Q: The target is a site-specific integrase from Gammaproteobacteria, possibly a single domain of it, and the binder is a 64-residue minibinder.

Target: MLRRQAAKQYGIEIPSQVPMTLVVEHLLAKKDRLAANTWRQYRAALSYAIEQELSITPDTVELEELQAAHRQLARESGYGTNKKGNSTSSNKLKSIKQNDFDIISDYLRSQIGNHQYALALLTWMQAGEATGLRPSEWESAQIIDLDGHTALKIENAKHTNGRGNGSHRHLILDALEPEKVNAIKDMIFMLDGFSREMSFKSFYDGVRSYNYSAVRTALGKRSKYPTLYTYRHQFTANCKASNLSRKEVAALLGQASDATAPLHYGRKQQGRKGATKVKPLAREVETVREKHNQFNIAEYKKVSGIKK

Starting binder: MDEEKFKKAAELLIAEAKEKKISKKILQIQLDQLRENGIDEKVTHFLRNHFPDSAEEVIEIIKS

The predicted pose of the binder on its target:
């Protein structure tokens, strides 16, 4: 997106031919129109792209220009961003207390006959908290037999952007309570049923819209309410409160790096000990990158005078 | 699928849906998948979870 926008701004016909220096200038020029969180995401993505290009750029004038652009981007802070459109991630509920989960569940059980999505939403809450799937990942989720284990096979939502841990991940369900396995099976069954009359997007939008109303009715006045994504946050918090390694947590979440969950998902102290019963596939744990396994960025930054 | 067997199974599920106030949409999904897939693992699990009073009789009717 930034490269295509920079191409338009600077009259470059082919976006892939836009020098990184112009992409940095473009981002800096639009900073005051970006929410603080959006600015941080774009800065991090662009910094990562420059670091990858640095690792393959020969010692030329182009390398010096790329290093200068990287240093310029690294000096920028969140100061001067637009605060009006920011902070959706900071305003979302990133955990749910067991009592609130139970209140919403009881309300939804009373509504099974009154709303076409009541059972689907109840099932989604149960299956989502047990497995941590991104909401969009349910579209292709399958229960399979994998080497004698019952596994949930999931297409990673971000695999095409190079940020997922492969195209798929597997959750081993062998230790999961039968009630939660049944919720997963029911979720997949209902998805198959609804797909006969509507797209997954229409189903997801309908359940999300109903969730908005349902949680407000069930909980009454609150400053924040759970979304379908809240259950992935709660799952992550549960994993952090367990004896799982950071690589194991990343594998369960489909993340390519063990650094992602500490920053963006539920906090360890909000986790319920003993609640995580799914296990990652061992080979998927091994493909997770640790921070120090790539190009020696710390040494580069030290030599270049760039602070972390 | 034997239409007479399906019809008998459907009558049981419709009756339980009315008694337990199961939504028309969920009943429709159960009936559609029963007709298309017969008694497979997915259909069986959903029947037992949501139509427990009828599930075993429905399974017997369709498998007979």
């Amino acid at each position: 997106m930034l490269r295509r926008q920079a191409a338009k701004q600077y009259g470059i016909e082919i976006p892939s031919q836009v020098p990184m220096t112009l992409v940095v200038e473009h981002l800096l020029a639009k900073k005051d129109r970006l929410a603080a969180n959006t600015w941080r995401q774009y800065r991090a993505a662009l910094s990562y792209a420059i670091e990858q290009e640095l690792s393959i750029t020969p010692d030329t004038v182009e390398l010096e220009e790329l290093q200068a652009a990287h240093r310029q981007l690294a000096r920028e802070s969140g100061y001067g961003t637009n605060k009006k459109g920011n902070s959706t991630s900071s305003n979302k509920l990133k955990s749910i207390k067991q009592n609130d989960f139970d209140i919403i569940s009881d309300y939804l059980r009373s509504q099974i006959g009154n709303h076409q999505y009541a059972l689907a939403l109840l099932t989604w809450m149960q299956a989502g908290e047990a497995t941590g799937l991104r909401p969009s990942e349910w579209e292709s989720a399958q229960i399979i037999d994998l080497d004698g284990h019952t596994a949930l096979k999931i297409e990673n939502a971000k695999h095409t952007n190079g940020r997922g841990n492969g195209s798929h991940r597997h959750l081993i369900l062998d230790a999961l309570e039968p009630e939660k396995v049944n919720a997963i099976k029911d979720m997949i069954f209902m998805l198959d049923g609804f797909s006969r009359e509507m797209s997954f997007k229409s189903f997801y939008d309908g359940v999300r819209s109903y969730n908005y109303s349902a949680v407000r009715t069930a909980l009454g006045k609150r400053s924040k309410y759970p979304t379908l994504y809240t259950y992935r946050h709660q799952f992550t918090a549960n994993c952090k409160a367990s004896n799982l390694s950071r690589k194991e947590v990343a594998a369960l979440l489909g993340q390519a790096s063990d650094a992602t969950a500490p920053l963006h998902y539920g906090r360890k102290q909000q986790g319920r000990k003993g609640a995580t019963k799914v296990k990652p596939l061992a080979r998927e744990v091994e493909t997770v990158r640790e921070k120090h396994n790539q190009f020696n960025i710390a040494e580069y930054k030290k030599v270049s005078g760039i602070k972390k | 699928m034997d239409e007479e067997k399906f019809k008998k199974a459907a009558e049981l599920l419709i009756a339980e849906a009315k008694e337990k106030k199961i939504s028309k949409k969920i009943l429709q999904i159960q009936l559609d998948q029963l007709r298309e897939n017969g008694i497979d693992e997915k259909v069986t699990h959903f029947l037992r979870n949501h139509f427990p009073d009828s599930a075993e009789e429905v399974i017997e009717i369709i498998k007979s």

How does the starting design sit?

A: Every structure and binding outcome here is a computer prediction, not a measurement. The binder's second and third helices lie against a mostly helical site, whose residues are all numbered above 100. Binder residues I26, I29 and F46 cover a hydrophobic patch formed by target L119, F189, M190 and F194. Around it, binder K25, E36 and K42 form salt bridges with E197, R196 and D192 respectively, while N49 and H50 hydrogen-bond to D186. Each trial modifies the best design so far, the template.

Q: The first trial combines K21G and K42L. Loop residue K21 shares a backbone hydrogen bond with target G113, and K42 in helix 3 pairs with D192. True or false: predicted binding gets weaker.

A: False; it is predicted to be far better, and this becomes the template. G21 keeps the backbone bond, L42 trades the salt bridge for packing against target K185, and I26 loses contact with M190. Glycine may relax the loop, and leucine may suit the hydrocarbon stem of K185, but neither mutation can take sole credit.

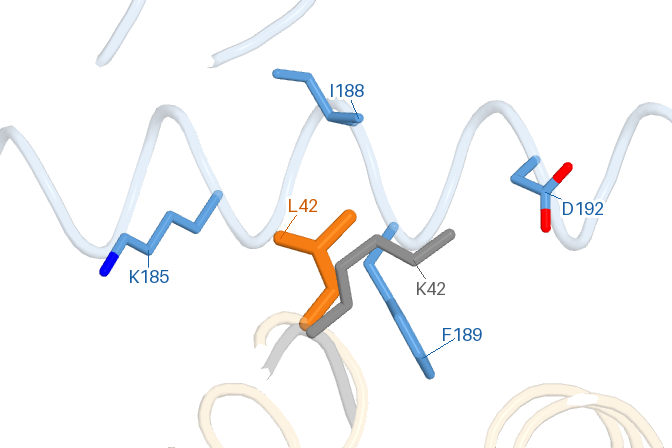
K42L beside target K185, I188, F189 and D192, with the old side chain gray, the new one orange and target residues blue. In every panel, a dashed line is a polar contact in that particular model; the text goes by what most predictions agree on, which may be fewer bonds.

Q: I26 in helix 2 rests against target L119. Does I26F hurt binding?

A: Yes, predicted binding suffers greatly. The ring reaches M190 and F194 as well as L119, but binder Q28 loses its hydrogen bond to E197. The extra bulk probably nudges the helix out of place.

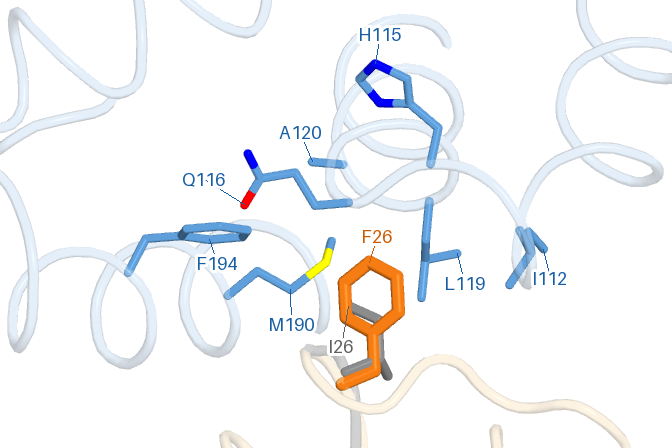
I26F with target Q116, L119, M190 and F194.

Q: Next come K25I and I26E. K25 lies against target Q116 and F194 and pairs with E197, while I26 touches L119. Does this variant hold on as well as the template?

A: No, it is predicted to hold far less well, and it has no reliable placement on the target. Removing a salt bridge and putting a charge into a hydrophobic patch could each be responsible.

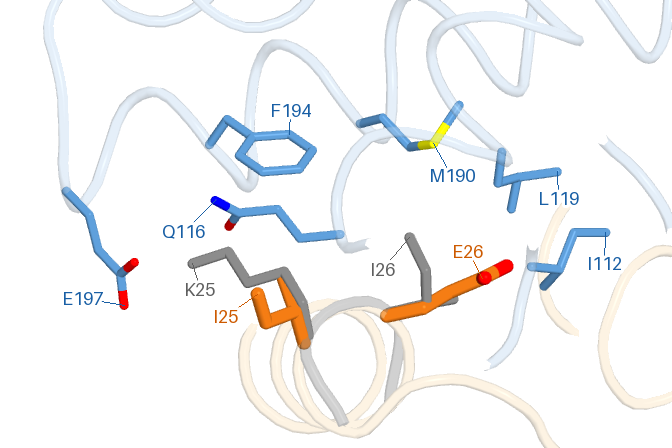
K25I and I26E laid onto the template's pose, near target Q116, L119, F194 and E197.

Q: H50 in helix 3 touches target L119 and D186, hydrogen-bonding to the latter. Does H50F hurt or help?

A: It hurts predicted binding badly, leaving the binder's position uncertain. Phenylalanine keeps a ring but has no polar group to offer D186, which likely explains the loss.

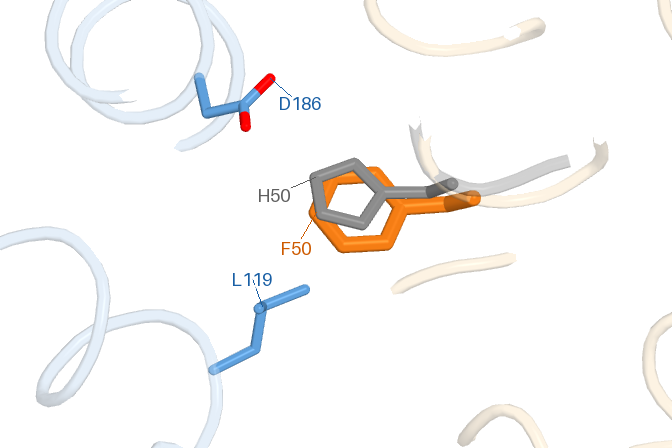
H50F with target L119 and D186.

Q: G21 bonds to target G113 through its backbone. Is G21A affinity-enhancing, affinity-reducing or affinity-neutral?

A: Affinity-reducing, by prediction. A21 loses that bond and only grazes I112 and G113. The loop may prefer glycine's flexibility, although the original lysine also managed the bond.

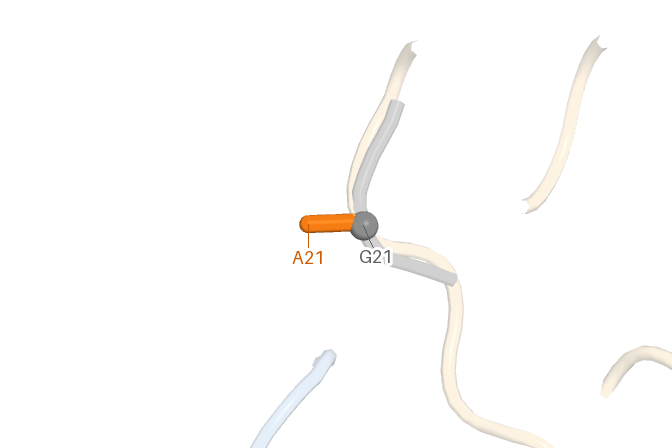
G21A in the binder's loop.

Q: Now D32N and F46Y. D32 in helix 2 just brushes target R196, while F46 in helix 3 sits against D186, F189 and M190. True or false: the binder no longer binds as well.

A: True; predicted binding is far weaker, with no dependable bound structure. A hydroxyl may fit poorly in the largely hydrophobic space around position 46, but D32N could contribute too.

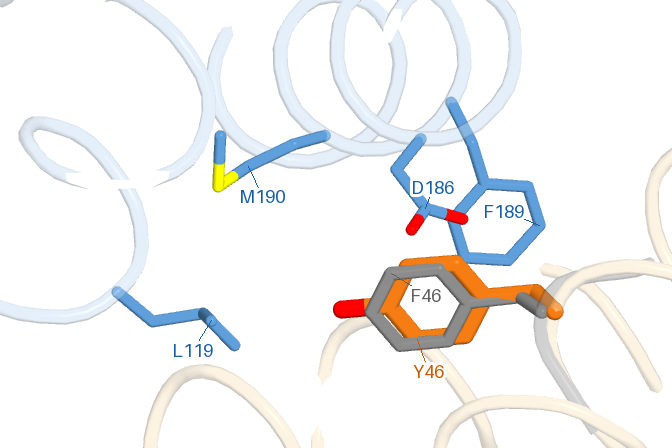
F46Y with target L119, D186, F189 and M190.

Q: Loop residue S23 touches target G113, and H50 contacts L119 and bonds to D186. Do S23H and H50Y together hurt binding?

A: No, predicted binding is essentially unchanged, so the template stays. H23 lies along target G113 to Q116 and bonds to the Q116 backbone. Y50 preserves histidine's contacts, including the hydrogen bond, and F46 gains L119, but G21 loses its bond to G113. Gains and losses may cancel.

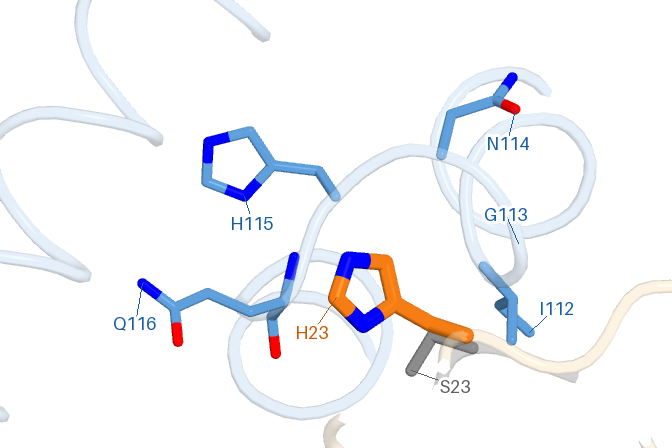
S23H with target I112, G113, N114, H115 and Q116.

Q: V43 in helix 3 leans on target F189. Does the V43Y variant hold on as well as before?

A: No, its predicted hold is much weaker, and no clear binding arrangement emerges. Tyrosine is probably too large for the space valine fills.

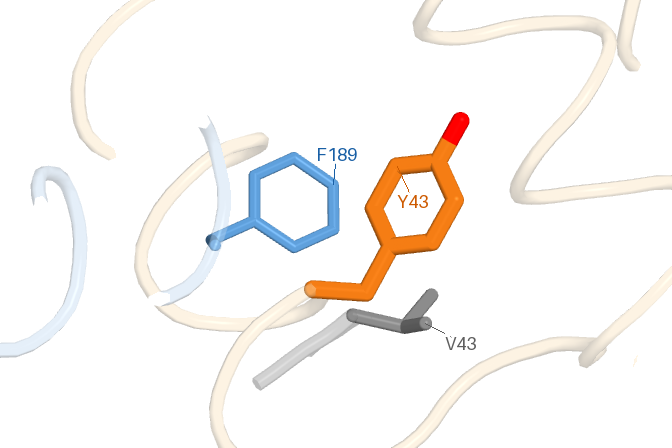
V43Y beside target F189.

Q: In helix 2, D32 skims target R196 and E36 forms a salt bridge with it. Do D32E and E36D hurt or help?

A: Neither; predicted binding is about the same, and the template stands. D36 keeps the salt bridge, while E32 comes near the like-charged E197. This polar edge seems to tolerate changes in side-chain length.

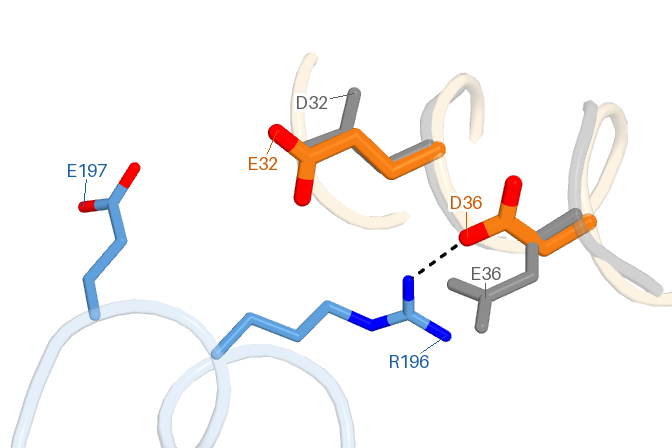
D32E and E36D with target R196 and E197.

Q: I26 touches target L119, and N49 in helix 3 hydrogen-bonds to D186. How would you categorise I26M with N49T?

A: As strongly affinity-reducing in the prediction. M26 adds contacts with M190 and F194, but T49 hardly reaches D186. The lost hydrogen bond or crowding at position 26 could be the cause. As with I26F, touching more of the patch does not ensure a better result.

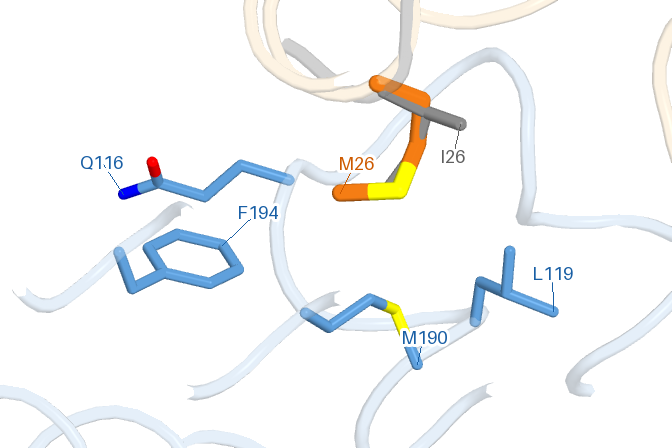
I26M with target Q116, L119, M190 and F194.

Q: Take I29Y and E36G, both in helix 2. I29 nestles against target F189, G193 and F194, and E36 pairs with R196. True or false: binding falls below the template's.

A: True, it is expected to fall a long way, and the binder cannot be placed with confidence. Tyrosine may crowd the close approach to G193, while glycine removes a salt bridge and may destabilise the helix.

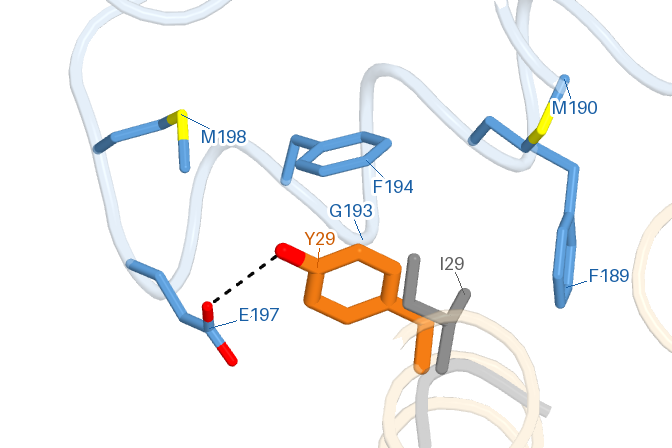
I29Y with target F189, M190, G193 and F194.

Q: K25 contacts target Q116, F194 and E197, and I29 contacts F189, G193 and F194. Do K25R and I29L hurt binding?

A: Yes, the predicted loss is large. R25 keeps the salt bridge but leaves Q116, and L29 leaves F189. The links from binder G21 to G113, Q28 to E197 and E36 to R196 also disappear. Charge and hydrophobicity are preserved, so shape seems to matter at one or both positions.

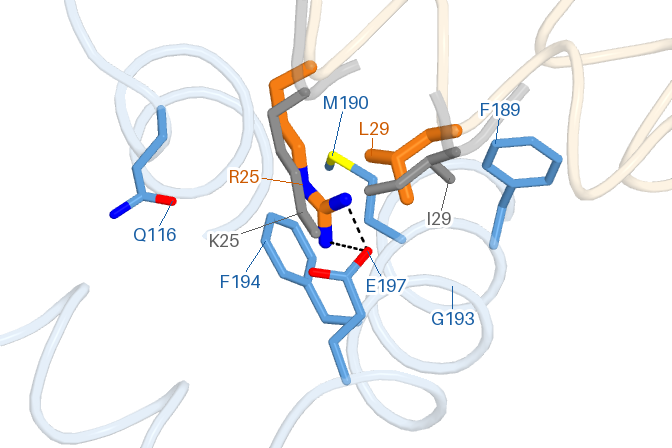
I29L and K25R with target Q116, F189, G193, F194 and E197.

Q: Now N37K and H45N. N37 in helix 2 has no lasting target contact. H45 in helix 3 lies against N182, K185 and D186, bonding to D186 and the N182 backbone. Does this variant hold on as well?

A: Yes, and it is predicted to hold better, becoming the template. K37 forms a salt bridge with D192, despite nearing the like-charged R196. N45 keeps both hydrogen bonds, though it and H50 no longer pack against D186. Binder E41, L42 and F46 gain contacts with K185, F189 and L119 respectively. The new charge pair and a resettled helix 3 may both contribute.

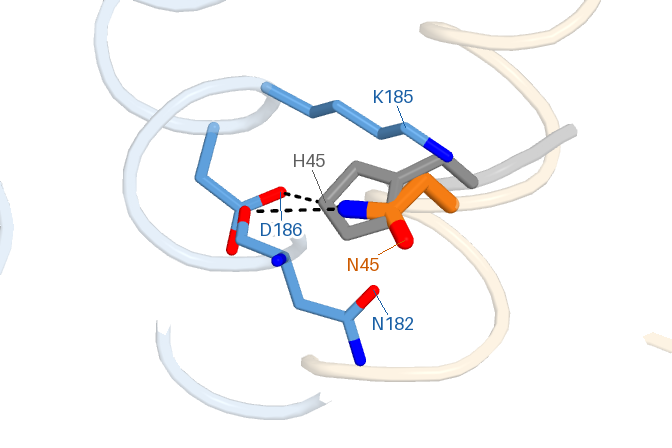
H45N with target N182, K185 and D186.

Q: S23 still touches only target G113. Does S23H by itself hurt or help this template?

A: It helps predicted binding and is carried forward. H23 spreads along target G113 to Q116 and hydrogen-bonds to the backbones of I112 and Q116, probably anchoring the binder's loop. This time G21 keeps its bond. The earlier neutral result could reflect either H50Y or the different template.

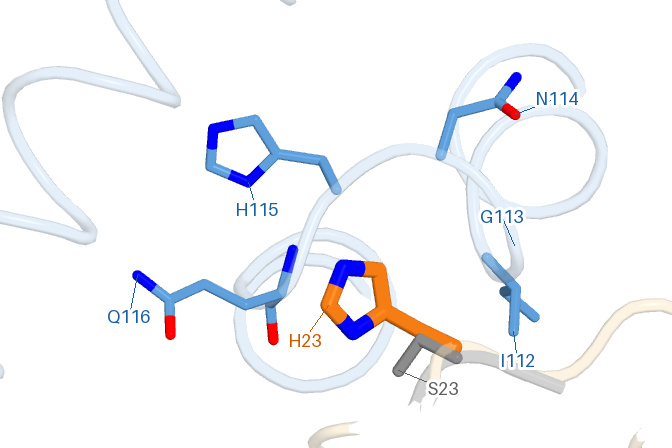
S23H alongside target residues I112 to Q116.

Q: With H23 lying along that stretch, is H23T affinity-enhancing, affinity-reducing or affinity-neutral?

A: Affinity-reducing, as modelled. T23 touches only G113, as serine did, and binder Q33 exchanges a hydrogen bond with D192 for simple packing. Threonine seems too short to cover the target's loop.

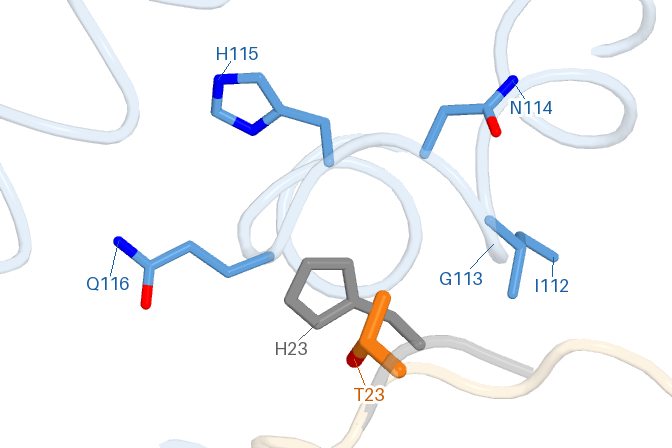
H23T alongside target residues I112 to Q116.

Q: Which design is best overall?

A: The one carrying K21G, S23H, N37K, K42L and H45N. It is predicted to bind far better than the start, with a confidently modelled interface.

Final binder: MDEEKFKKAAELLIAEAKEKGIHKKILQIQLDQLREKGIDELVTNFLRNHFPDSAEEVIEIIKS

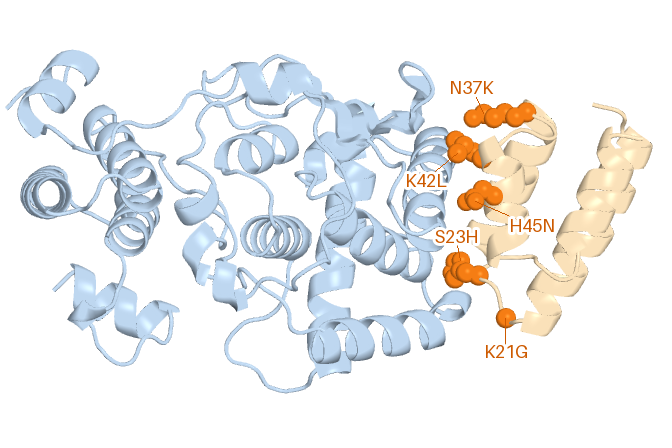
The final complex, with the target pale blue, the binder pale orange and side chains that differ from the start as orange spheres.

Q: What does this target want from a binder?

A: The predictions favor a closely fitted hydrophobic centre: binder I26 on target L119, I29 on F189, G193 and F194, V43 on F189, and F46 across L119, F189 and M190. Around it they favor polar partners, with N45, N49 and H50 hydrogen-bonding to D186, lysines at 25 and 37 facing E197 and D192, and an acid at 36 facing R196. Leucine at 42 fits against K185 and F189. Several of these preferences rest on paired mutations, whereas single mutations support glycine at 21 and histidine at 23, which tie the binder's loop to the target backbone.

The predictions argue against large aromatics at 26 or 43 and against a ring at 50 that cannot hydrogen-bond. Paired mutations also cast doubt on tyrosine at 29 or 46, a charge at 26, and even conservative swaps at 25 and 29. The predicted gains come around the rim, with the central side chains left as they are.